A methionine near the end of the target chain sits at one edge of this site, beside a helical strip of leucines and valines bordered by glutamates and arginines. The target is a co-chaperone DjlA N-terminal domain-containing protein from Burkholderiales, possibly one domain of it, and the binder is a helical minibinder of 67 residues. All structures and binding outcomes here come from computational prediction, not from measurement.

Target sequence: MRSYPANSPQAAARIVALTVVADGDIGDAETQWLDRLAVHEQLGLARHELHALLDIFCEDLLSSGQLKWADACPVDERTLAELMGEIQDPALRRKLLRLCVELAEVDARVDEGESIVLVAAVEHWGLHHEMFRPSSRN

Starting binder: PLTEEEAMREFALLYAKAIVYYFEGESEELRKIFREIRKLADENADYEDFRAAYEKYIKEFEKVYAQ

Structure prediction before any mutation:
């Protein structure tokens, strides 16, 4: 699996891709959801740039044999941690979690792959720890 | 009625939404989410993994956020 610079739009696009890829592909419905949510704008990309990155990601999944190891998530646990580790900026982490939640809700039901991605983002990025320490408590 | 897997997936979504609403300062929506999580827990607490996740992540926050 290739790597991108930390906090790059390319790295961020792959986090979003985890929530919409099924069997090494992104369907027409998922493509329309990405467009409707203007995910490309939120990542600082042109629409065609986002779609090209997603195509590259699907090609990488096929060529790396990741789909062979994937149960519900399109990548194995080590690769998932590496992808999450490319995102280090706290504001970008929060934005990506929001986008993944929005995409998971577009489906009628949260599937197992989507839930794995949501849990991985929260745990790898430690976002739940921020909720434990509000700045003013009464 | 939900299977254990379905309950865990719904919990993951609701928990992630709570985190999003917390960072966005959406206090009313956050309260609604914790009430939804509480309802999910009432309906599914017999599942061991669900109960463990609930105890780990939610129980102590419920008093603060689900008012």
């Amino acid at each position: 699996m290739r790597s991108y610079p930390a906090n790059s739009p390319q790295a961020a696009a792959r986090i979003v891709a985890l929530t919409v890829v099924a069997d090494g592909d992104i369907g027409d419905a998922e493509t329309q959801w990405l467009d409707r949510l203007a995910v490309h704008e939120q990542l600082g990309l042109a629409r065609h740039e986002l779609h090209a990155l997603l195509d590259i990601f699907c090609e990488d999944l096929l060529s790396s044999g990741q789909l062979k190891w994937a149960d519900a998530c399109p990548v194995d646990e080590r690769t998932l941690a590496e992808l999450m580790g490319e995102i280090q900026d706290p504001a970008l982490r929060r934005k990506l979690l929001r986008l993944c939640v929005e995409l998971a809700e577009v489906d009628a039901r949260v599937d197992e792959g989507e839930s794995i991605v949501l849990v991985a983002a929260v745990e790898h990025w430690g976002l739940h720890h921020e909720m434990f320490r509000p700045s003013s408590r009464n | 009625p939900l299977t254990e897997e379905e309950a865990m997936r719904e919990f993951a979504l609701l928990y992630a939404k709570a985190i999003v609403y917390y960072f966005e300062g959406e206090s009313e929506e956050l309260r609604k989410i914790f009430r939804e999580i509480r309802k999910l827990a009432d309906e599914n607490a017999d599942y061991e993994d669900f109960r463990a996740a609930y105890e780990k992540y939610i129980k102590e926050f419920e008093k603060v956020y689900a008012q």

The binder lays helix 1 along the strip, from target Val110 to Leu97 and that methionine, Met131, while helix 3 reaches target Glu123 and Phe132. Below, residues numbered 94 or higher belong to the target and all others to the binder. Each mutant is built on and compared with the template, the best design so far.

## Mutant 1: positions 18, 20 and 24

Helix 1 takes tyrosine in place of Ala18, tryptophan in place of Val20 and leucine in place of Glu24. Ala18 grazes target Met131, Val20 rests against Leu97 and Arg98, and Glu24 pairs with Arg98. The combination is predicted to destabilize the complex severely, and no reliable placement emerges. Crowding at position 20 and loss of the salt bridge are both plausible causes.

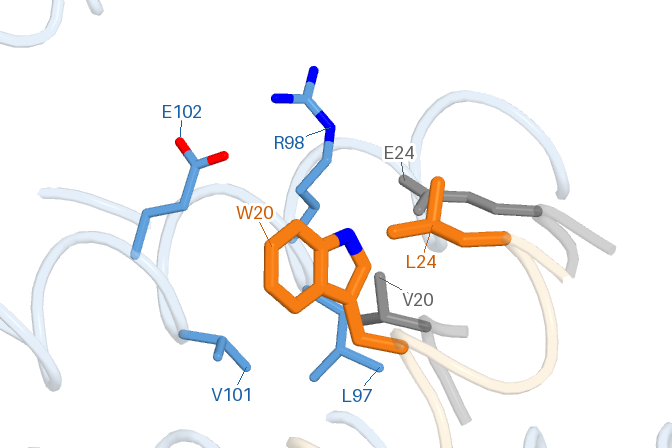
Tryptophan in place of Val20 and leucine in place of Glu24 near target Leu97 and Arg98, with old side chains gray, new ones orange and target residues blue. The close-ups each come from a single predicted structure, whose polar contacts are dashed; a bond that most other predictions lack is treated as absent in the text.

## Mutant 2: positions 17 and 61

This mutant has histidine in place of Lys17, which touches target Val101 and forms a salt bridge with Glu105, and methionine in place of Phe61, which covers Met131 and Phe132. Predicted binding is essentially unchanged, and the template stays. Both new residues keep the same partners, with a hydrogen bond to Glu105 apparently standing in for the salt bridge.

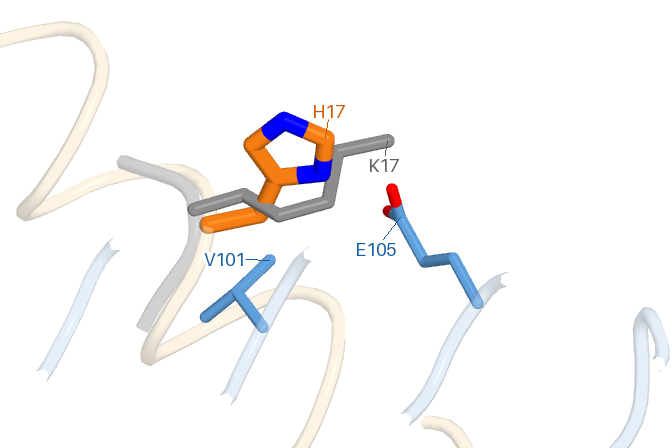
Histidine in place of Lys17, beside target Val101 and Glu105.

## Mutant 3: positions 15, 19 and 61

The substitutions are isoleucine in place of Tyr15 and glutamate in place of both Ile19 and Phe61. Tyr15 meets target His128, Ile19 nestles among Leu97, Val122, His128 and Met131, and Phe61 covers Met131 and Phe132. The set is predicted to impair binding. Ile15 reaches Val122 and Glu19 hydrogen-bonds to the His128 backbone, but neither glutamate holds Met131. Charge probably suits this greasy patch poorly.

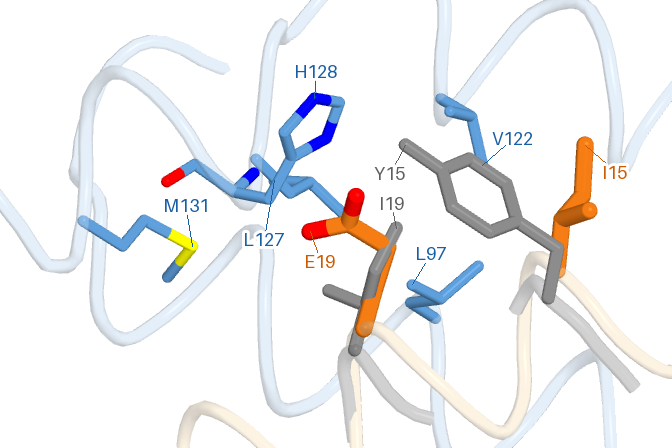
Glutamate in place of Ile19 and isoleucine in place of Tyr15, near target Val122, His128 and Met131.

## Mutant 4: positions 17 and 23

Histidine in place of Lys17, the partner of target Glu105, returns with aspartate in place of Phe23, which lies against Arg94, Leu127 and Glu130. The pair is predicted to impair binding greatly, leaving no trustworthy arrangement. Since the histidine is tolerated in mutant 2, suspicion falls on aspartate, which removes a ring and brings negative charge near Glu130.

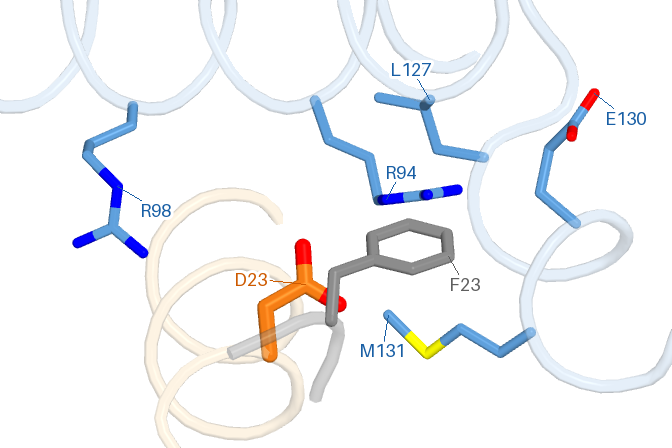
Aspartate in place of Phe23, among target Arg94, Leu127 and Glu130.

## Mutant 5: positions 16, 17 and 34

Here the binder has lysine in place of Ala16, arginine in place of Lys17 and glycine in place of Phe34. Ala16 faces target Leu118, Lys17 meets Val101 and Glu105, and Phe34, in helix 2, has no regular partner. A large destabilization of the complex is predicted. The binder shifts: Lys16 still meets Leu118, but Arg17 holds nothing steadily and Arg9 loses Asp111, Glu112 and Ser115. Lysine may be too long here, and glycine may loosen the fold.

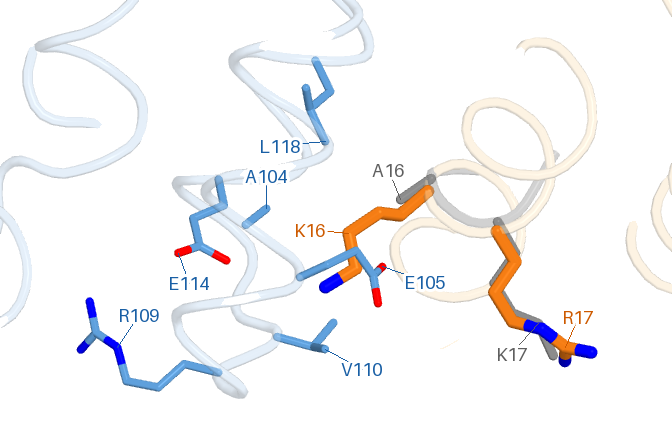
Lysine in place of Ala16 and arginine in place of Lys17 near target Glu105 and Leu118, with the old binder overlaid on the new pose.

## Mutant 6: positions 9, 19 and 23

Alanine in place of Arg9, which spans target Val110, Asp111, Glu112 and Ser115, accompanies methionine in place of Ile19 and valine in place of Phe23, both on the hydrophobic strip. These are predicted to destabilize the complex. Ala9 keeps only Val110, Met19 loses Leu97, and Val23 gives up Leu127 and Glu130. Thinner packing is the likely cause, though no single substitution is isolated.

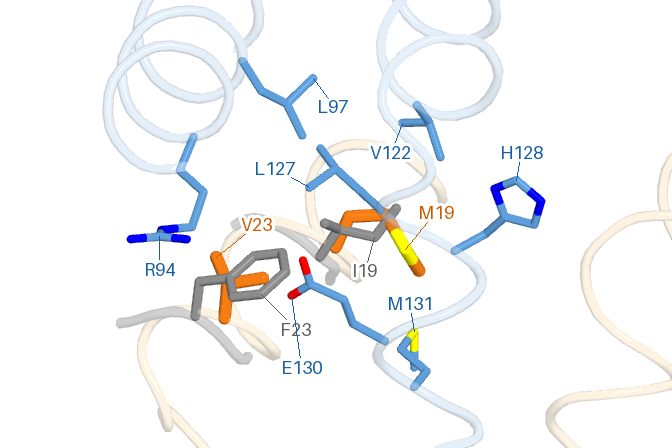
Methionine in place of Ile19 and valine in place of Phe23, near target Leu97, Leu127 and Met131.

## Mutant 7: positions 13, 23 and 65

This mutant carries phenylalanine in place of Leu13, tyrosine in place of Phe23 and asparagine in place of Tyr65. Leu13 touches target Glu105 and Val110, Phe23 adjoins Leu127, and Tyr65 has no lasting contact. Predicted stability holds level, so the template stays. Phe13 adds Ala104, while Tyr23 keeps the ring's contacts and hydrogen-bonds to the backbone of Leu127 and Met131. Those bonds may merely repay the cost of shedding water.

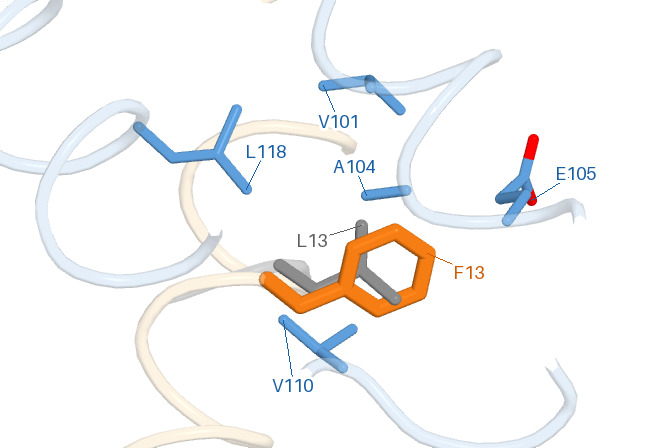
Phenylalanine in place of Leu13, beside target Ala104, Glu105 and Val110.

## Mutant 8: positions 20, 23 and 57

Tyrosine in place of Phe23 now comes with phenylalanine in place of Val20, the neighbor of target Leu97 and Arg98, and arginine in place of Tyr57, which hydrogen-bonds to Glu123. Together they are predicted to impair binding. Arg57 forms a salt bridge with Glu123, but Phe20 loses Leu97 and Glu24 parts from Arg98. Tyr23 keeps its packing, so an oversized residue 20 or the missing ring at 57 seems more likely responsible.

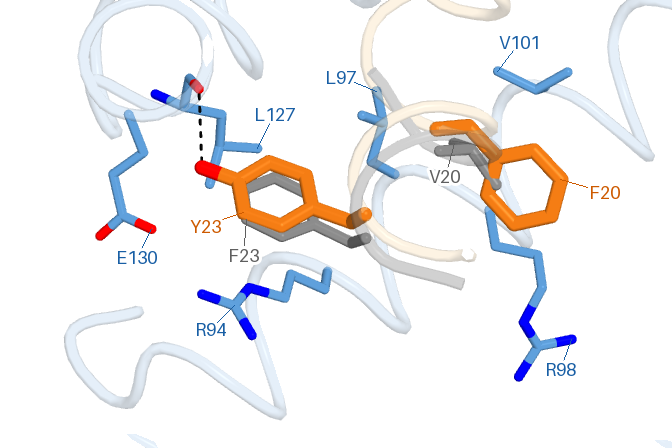
Tyrosine in place of Phe23 and phenylalanine in place of Val20, near target Leu97, Arg98 and Leu127.

## Mutant 9: positions 5 and 15

Helix 1 receives arginine in place of Glu5, which has no consistent target contact, and histidine in place of Tyr15, which leans on His128. The pair is predicted to improve binding and becomes the template. Arg5 forms a salt bridge with Glu112, His15 only skims Val122 and His128, and Ile19 gains Leu127. Reversing the charge near an acidic patch may help, as may a smaller ring that lets the helix settle.

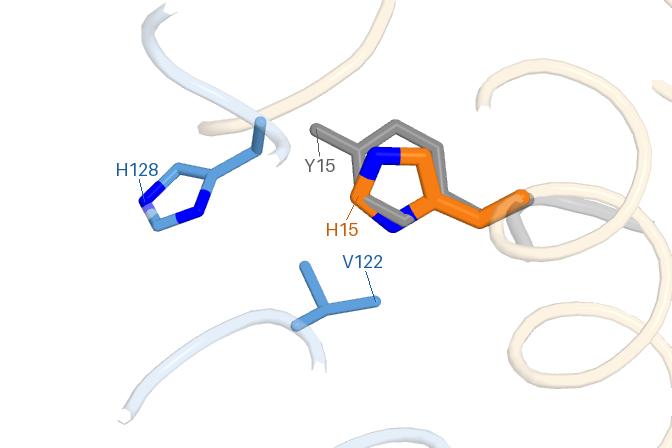
Histidine in place of Tyr15, beside target Val122 and His128.

## Mutant 10: positions 6, 18 and 20

The substitutions are tryptophan in place of Glu6, which has no target partner, tyrosine in place of Ala18, at the fringe of Met131, and threonine in place of Val20, against Leu97 and Arg98. They are predicted to destabilize the complex. Trp6 finds no partner and Tyr18 settles against Met131, while Thr20 loses Leu97 and Arg9 loses a hydrogen bond to the Val110 backbone. Threonine matches valine in size, so its polarity may be the problem.

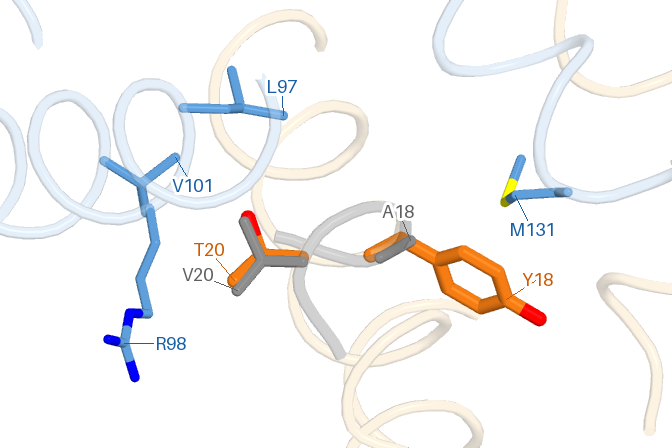
Threonine in place of Val20 and tyrosine in place of Ala18, near target Leu97, Arg98 and Met131.

## Mutant 11: positions 13 and 65

Tyrosine in place of Leu13, which now contacts target Glu105, Val110 and Leu118, is paired with methionine in place of the unengaged Tyr65. Little change in binding is predicted, and neither is kept. Tyr13 hydrogen-bonds to Glu105 but leaves Leu118. Elsewhere, His15 and Phe61 engage His128 while Lys17 and Tyr57 lose some packing, so gains and losses may cancel.

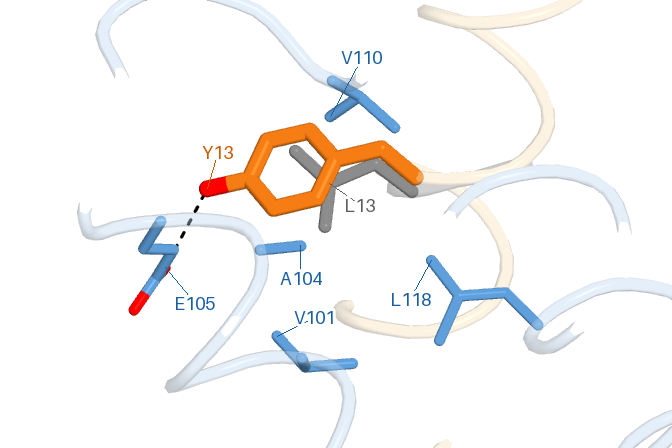
Tyrosine in place of Leu13, among target Glu105, Val110 and Leu118.

## Mutant 12: positions 9, 12 and 13

This mutant has serine in place of Arg9, glycine in place of Ala12 and phenylalanine in place of Leu13. Arg9 bonds to target Glu112 and the Val110 backbone, Ala12 touches Ser115, and Leu13 sits between Glu105, Val110 and Leu118. The complex is predicted to be about as stable, leaving the template in place. The Ser9 backbone bonds to Ser115, Gly12 makes only faint contact, Phe13 adds Ala104, and Lys56 loses its salt bridge with Glu123. Arg9 appears dispensable, unless the phenylalanine compensates.

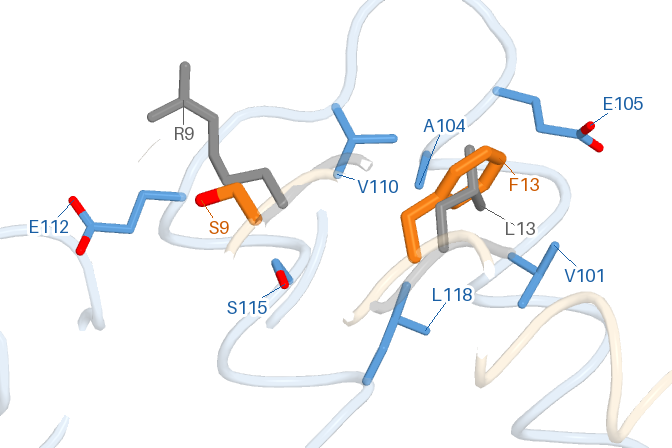
Phenylalanine in place of Leu13 and serine in place of Arg9, near target Ala104, Val110 and Ser115.

## Mutant 13: positions 22 and 34

Glutamine in place of Tyr22, which rests on target Met131, joins isoleucine in place of Phe34, which lacks a steady partner. The predicted effect on binding is neutral, and the template stands. Gln22 stays on Met131 and hydrogen-bonds to its backbone, perhaps making up for the ring, while Ile34 remains unengaged.

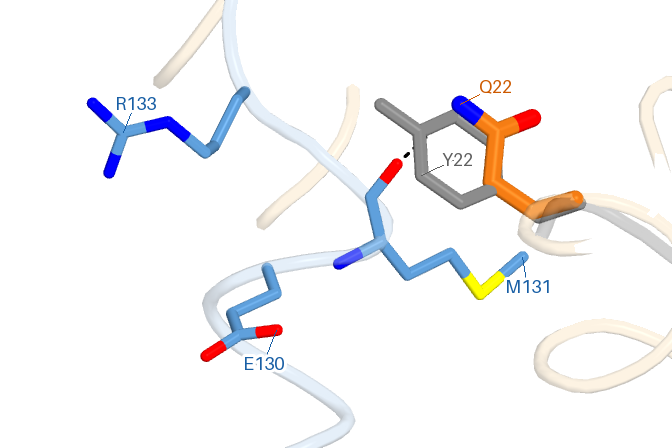
Glutamine in place of Tyr22, beside target Glu130, Met131 and Arg133.

## Mutant 14: positions 5, 9 and 18

The binder takes tryptophan in place of Arg5, leucine in place of Arg9 and arginine in place of Ala18. Both original arginines pair with target Glu112, and Ala18 brushes Met131. This is predicted to destabilize the complex sharply, with no dependable placement to inspect. Losing both salt bridges could be responsible, as could a long, charged residue at 18.

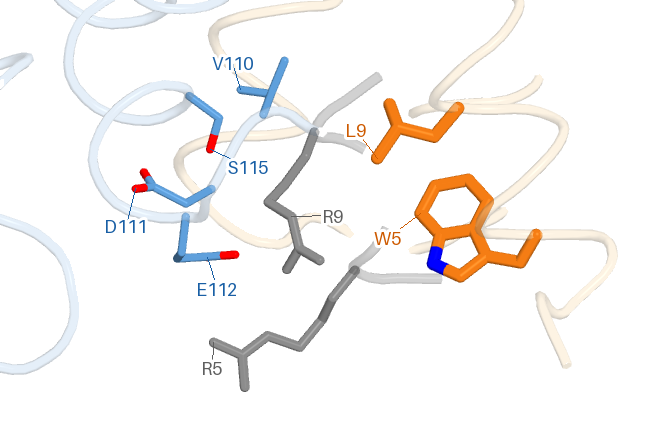
Leucine in place of Arg9 and tryptophan in place of Arg5, overlaid on the template's pose near target Val110 and Glu112.

## Mutant 15: positions 10, 18 and 57

Here there is glycine in place of Glu10, proline in place of Ala18 and glutamine in place of Tyr57. Glu10 grazes target Arg109 and Val110, Ala18 borders Met131, and Tyr57 engages Glu123 and His128. The trio is predicted to impair binding severely, and the binder cannot be placed with confidence. Glycine and proline both disfavor helices, so damage to helix 1 is a reasonable guess.

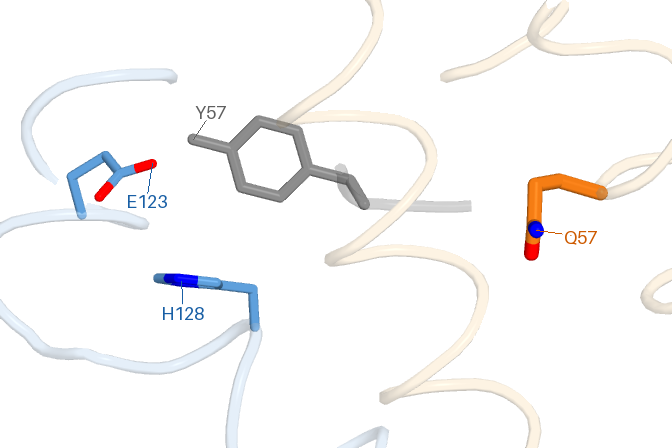
Glutamine in place of Tyr57, overlaid on the template's pose beside target Glu123 and His128.

## Mutant 16: positions 9, 16 and 60

This mutant combines alanine in place of Arg9, serine in place of Ala16 and lysine in place of Glu60. Arg9 covers target Val110 through Glu112 and Ser115, Ala16 faces Leu118, and Glu60, in helix 3, has no lasting contact. The set is predicted to stabilize the complex and becomes the template. Ala9 keeps Val110, Ser16 keeps Leu118, and Lys60 just reaches Phe132, while Tyr22 gains Glu130 and Phe34 gains Met131. The substituted residues' contacts do not explain the gain, though lysine may suit the target's acidic groups better than glutamate.

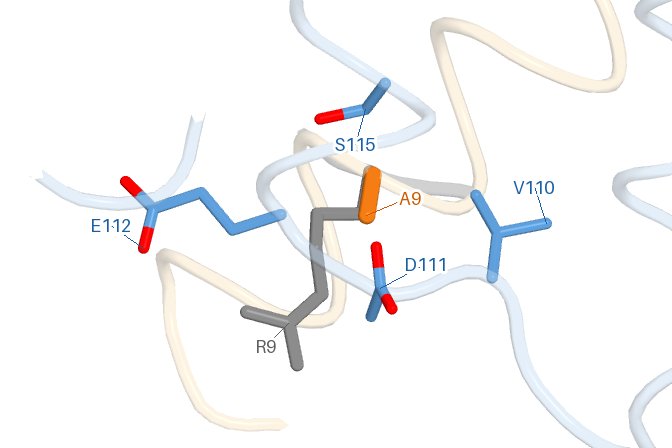
Alanine in place of Arg9, near target Val110, Asp111, Glu112 and Ser115.

## Mutant 17: positions 57 and 60

Helix 3 receives histidine in place of Tyr57, which bonds to target Glu123 and lies against His128, and aspartate in place of Lys60, at the edge of Phe132. The two are predicted to impair binding. His57 hardly reaches either partner, and Asp60 remains marginal. Histidine is probably too short to replace tyrosine, and restoring negative charge at 60 may add to the cost.

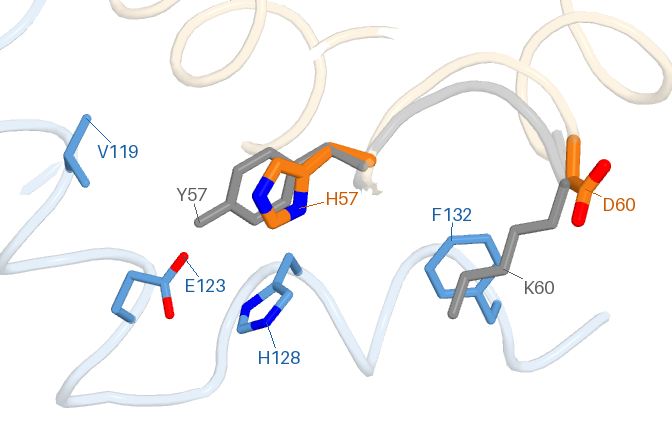
Histidine in place of Tyr57 and aspartate in place of Lys60, near target Glu123, His128 and Phe132.

## Mutant 18: positions 5, 61 and 65

The substitutions are leucine in place of Arg5, valine in place of Phe61 and tryptophan in place of Tyr65. Arg5 pairs with target Glu112, Phe61 covers Met131 and Phe132, and Tyr65 now touches Pro134. Binding is predicted to stay about the same, and the template is retained. Each new residue keeps its predecessor's neighbors, and Trp65 hydrogen-bonds to the Met131 backbone. The lost salt bridge may be minor, or offset by that bond.

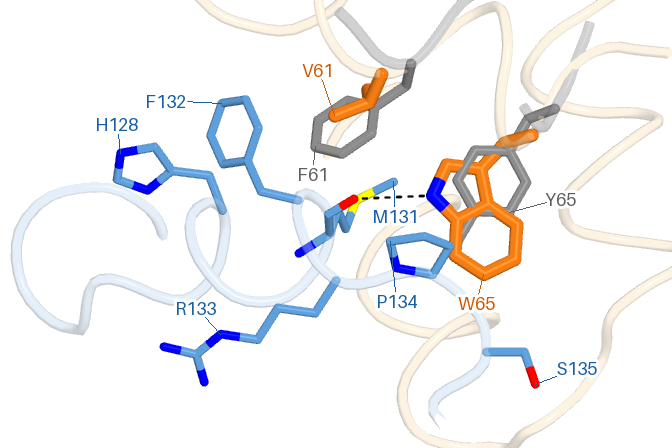
Tryptophan in place of Tyr65 and valine in place of Phe61, near target Met131, Phe132 and Pro134.

## The resulting design

The best design is mutant 16, which is predicted to improve binding greatly over the start. It carries Arg5 and His15 from mutant 9, together with Ala9, Ser16 and Lys60.

Final binder: PLTEREAMAEFALLHSKAIVYYFEGESEELRKIFREIRKLADENADYEDFRAAYEKYIKKFEKVYAQ

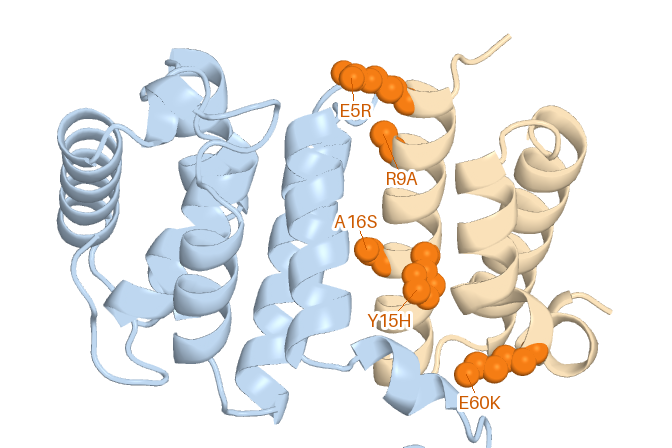
The whole final complex, with the target pale blue, the binder pale orange and side chains that differ from the start as orange spheres.

## What the predictions favor

Every mutant combines substitutions, so preferences at single positions are inferences. The predictions favor a hydrophobic center on helix 1: Ile19 among target Leu97, Val122, Leu127, His128 and Met131, a compact, nonpolar Val20 against Leu97, and an aromatic ring at 23. Position 16 seems to need a small residue opposite Leu118, whereas 13 accepts leucine or an aromatic. On helix 3, they favor tyrosine at 57 for Glu123 and His128, and a hydrophobic residue at 61, where phenylalanine, methionine and valine all serve.

Around this center, the favored design matches the target's charges, pairing Arg5 with Glu112, Lys17 with Glu105, Glu24 with Arg98 and Lys56 with Glu123. Histidine at 15 and lysine at 60 each accompany a predicted gain, while positions 9, 22 and 65 allow some variety.

The predictions argue against acidic residues at 19, 23 or 61, bulk or polarity at 20, a long side chain at 16, and proline within helix 1. Alanine is the safest choice at 18, since every mutant that replaces it is predicted to impair binding.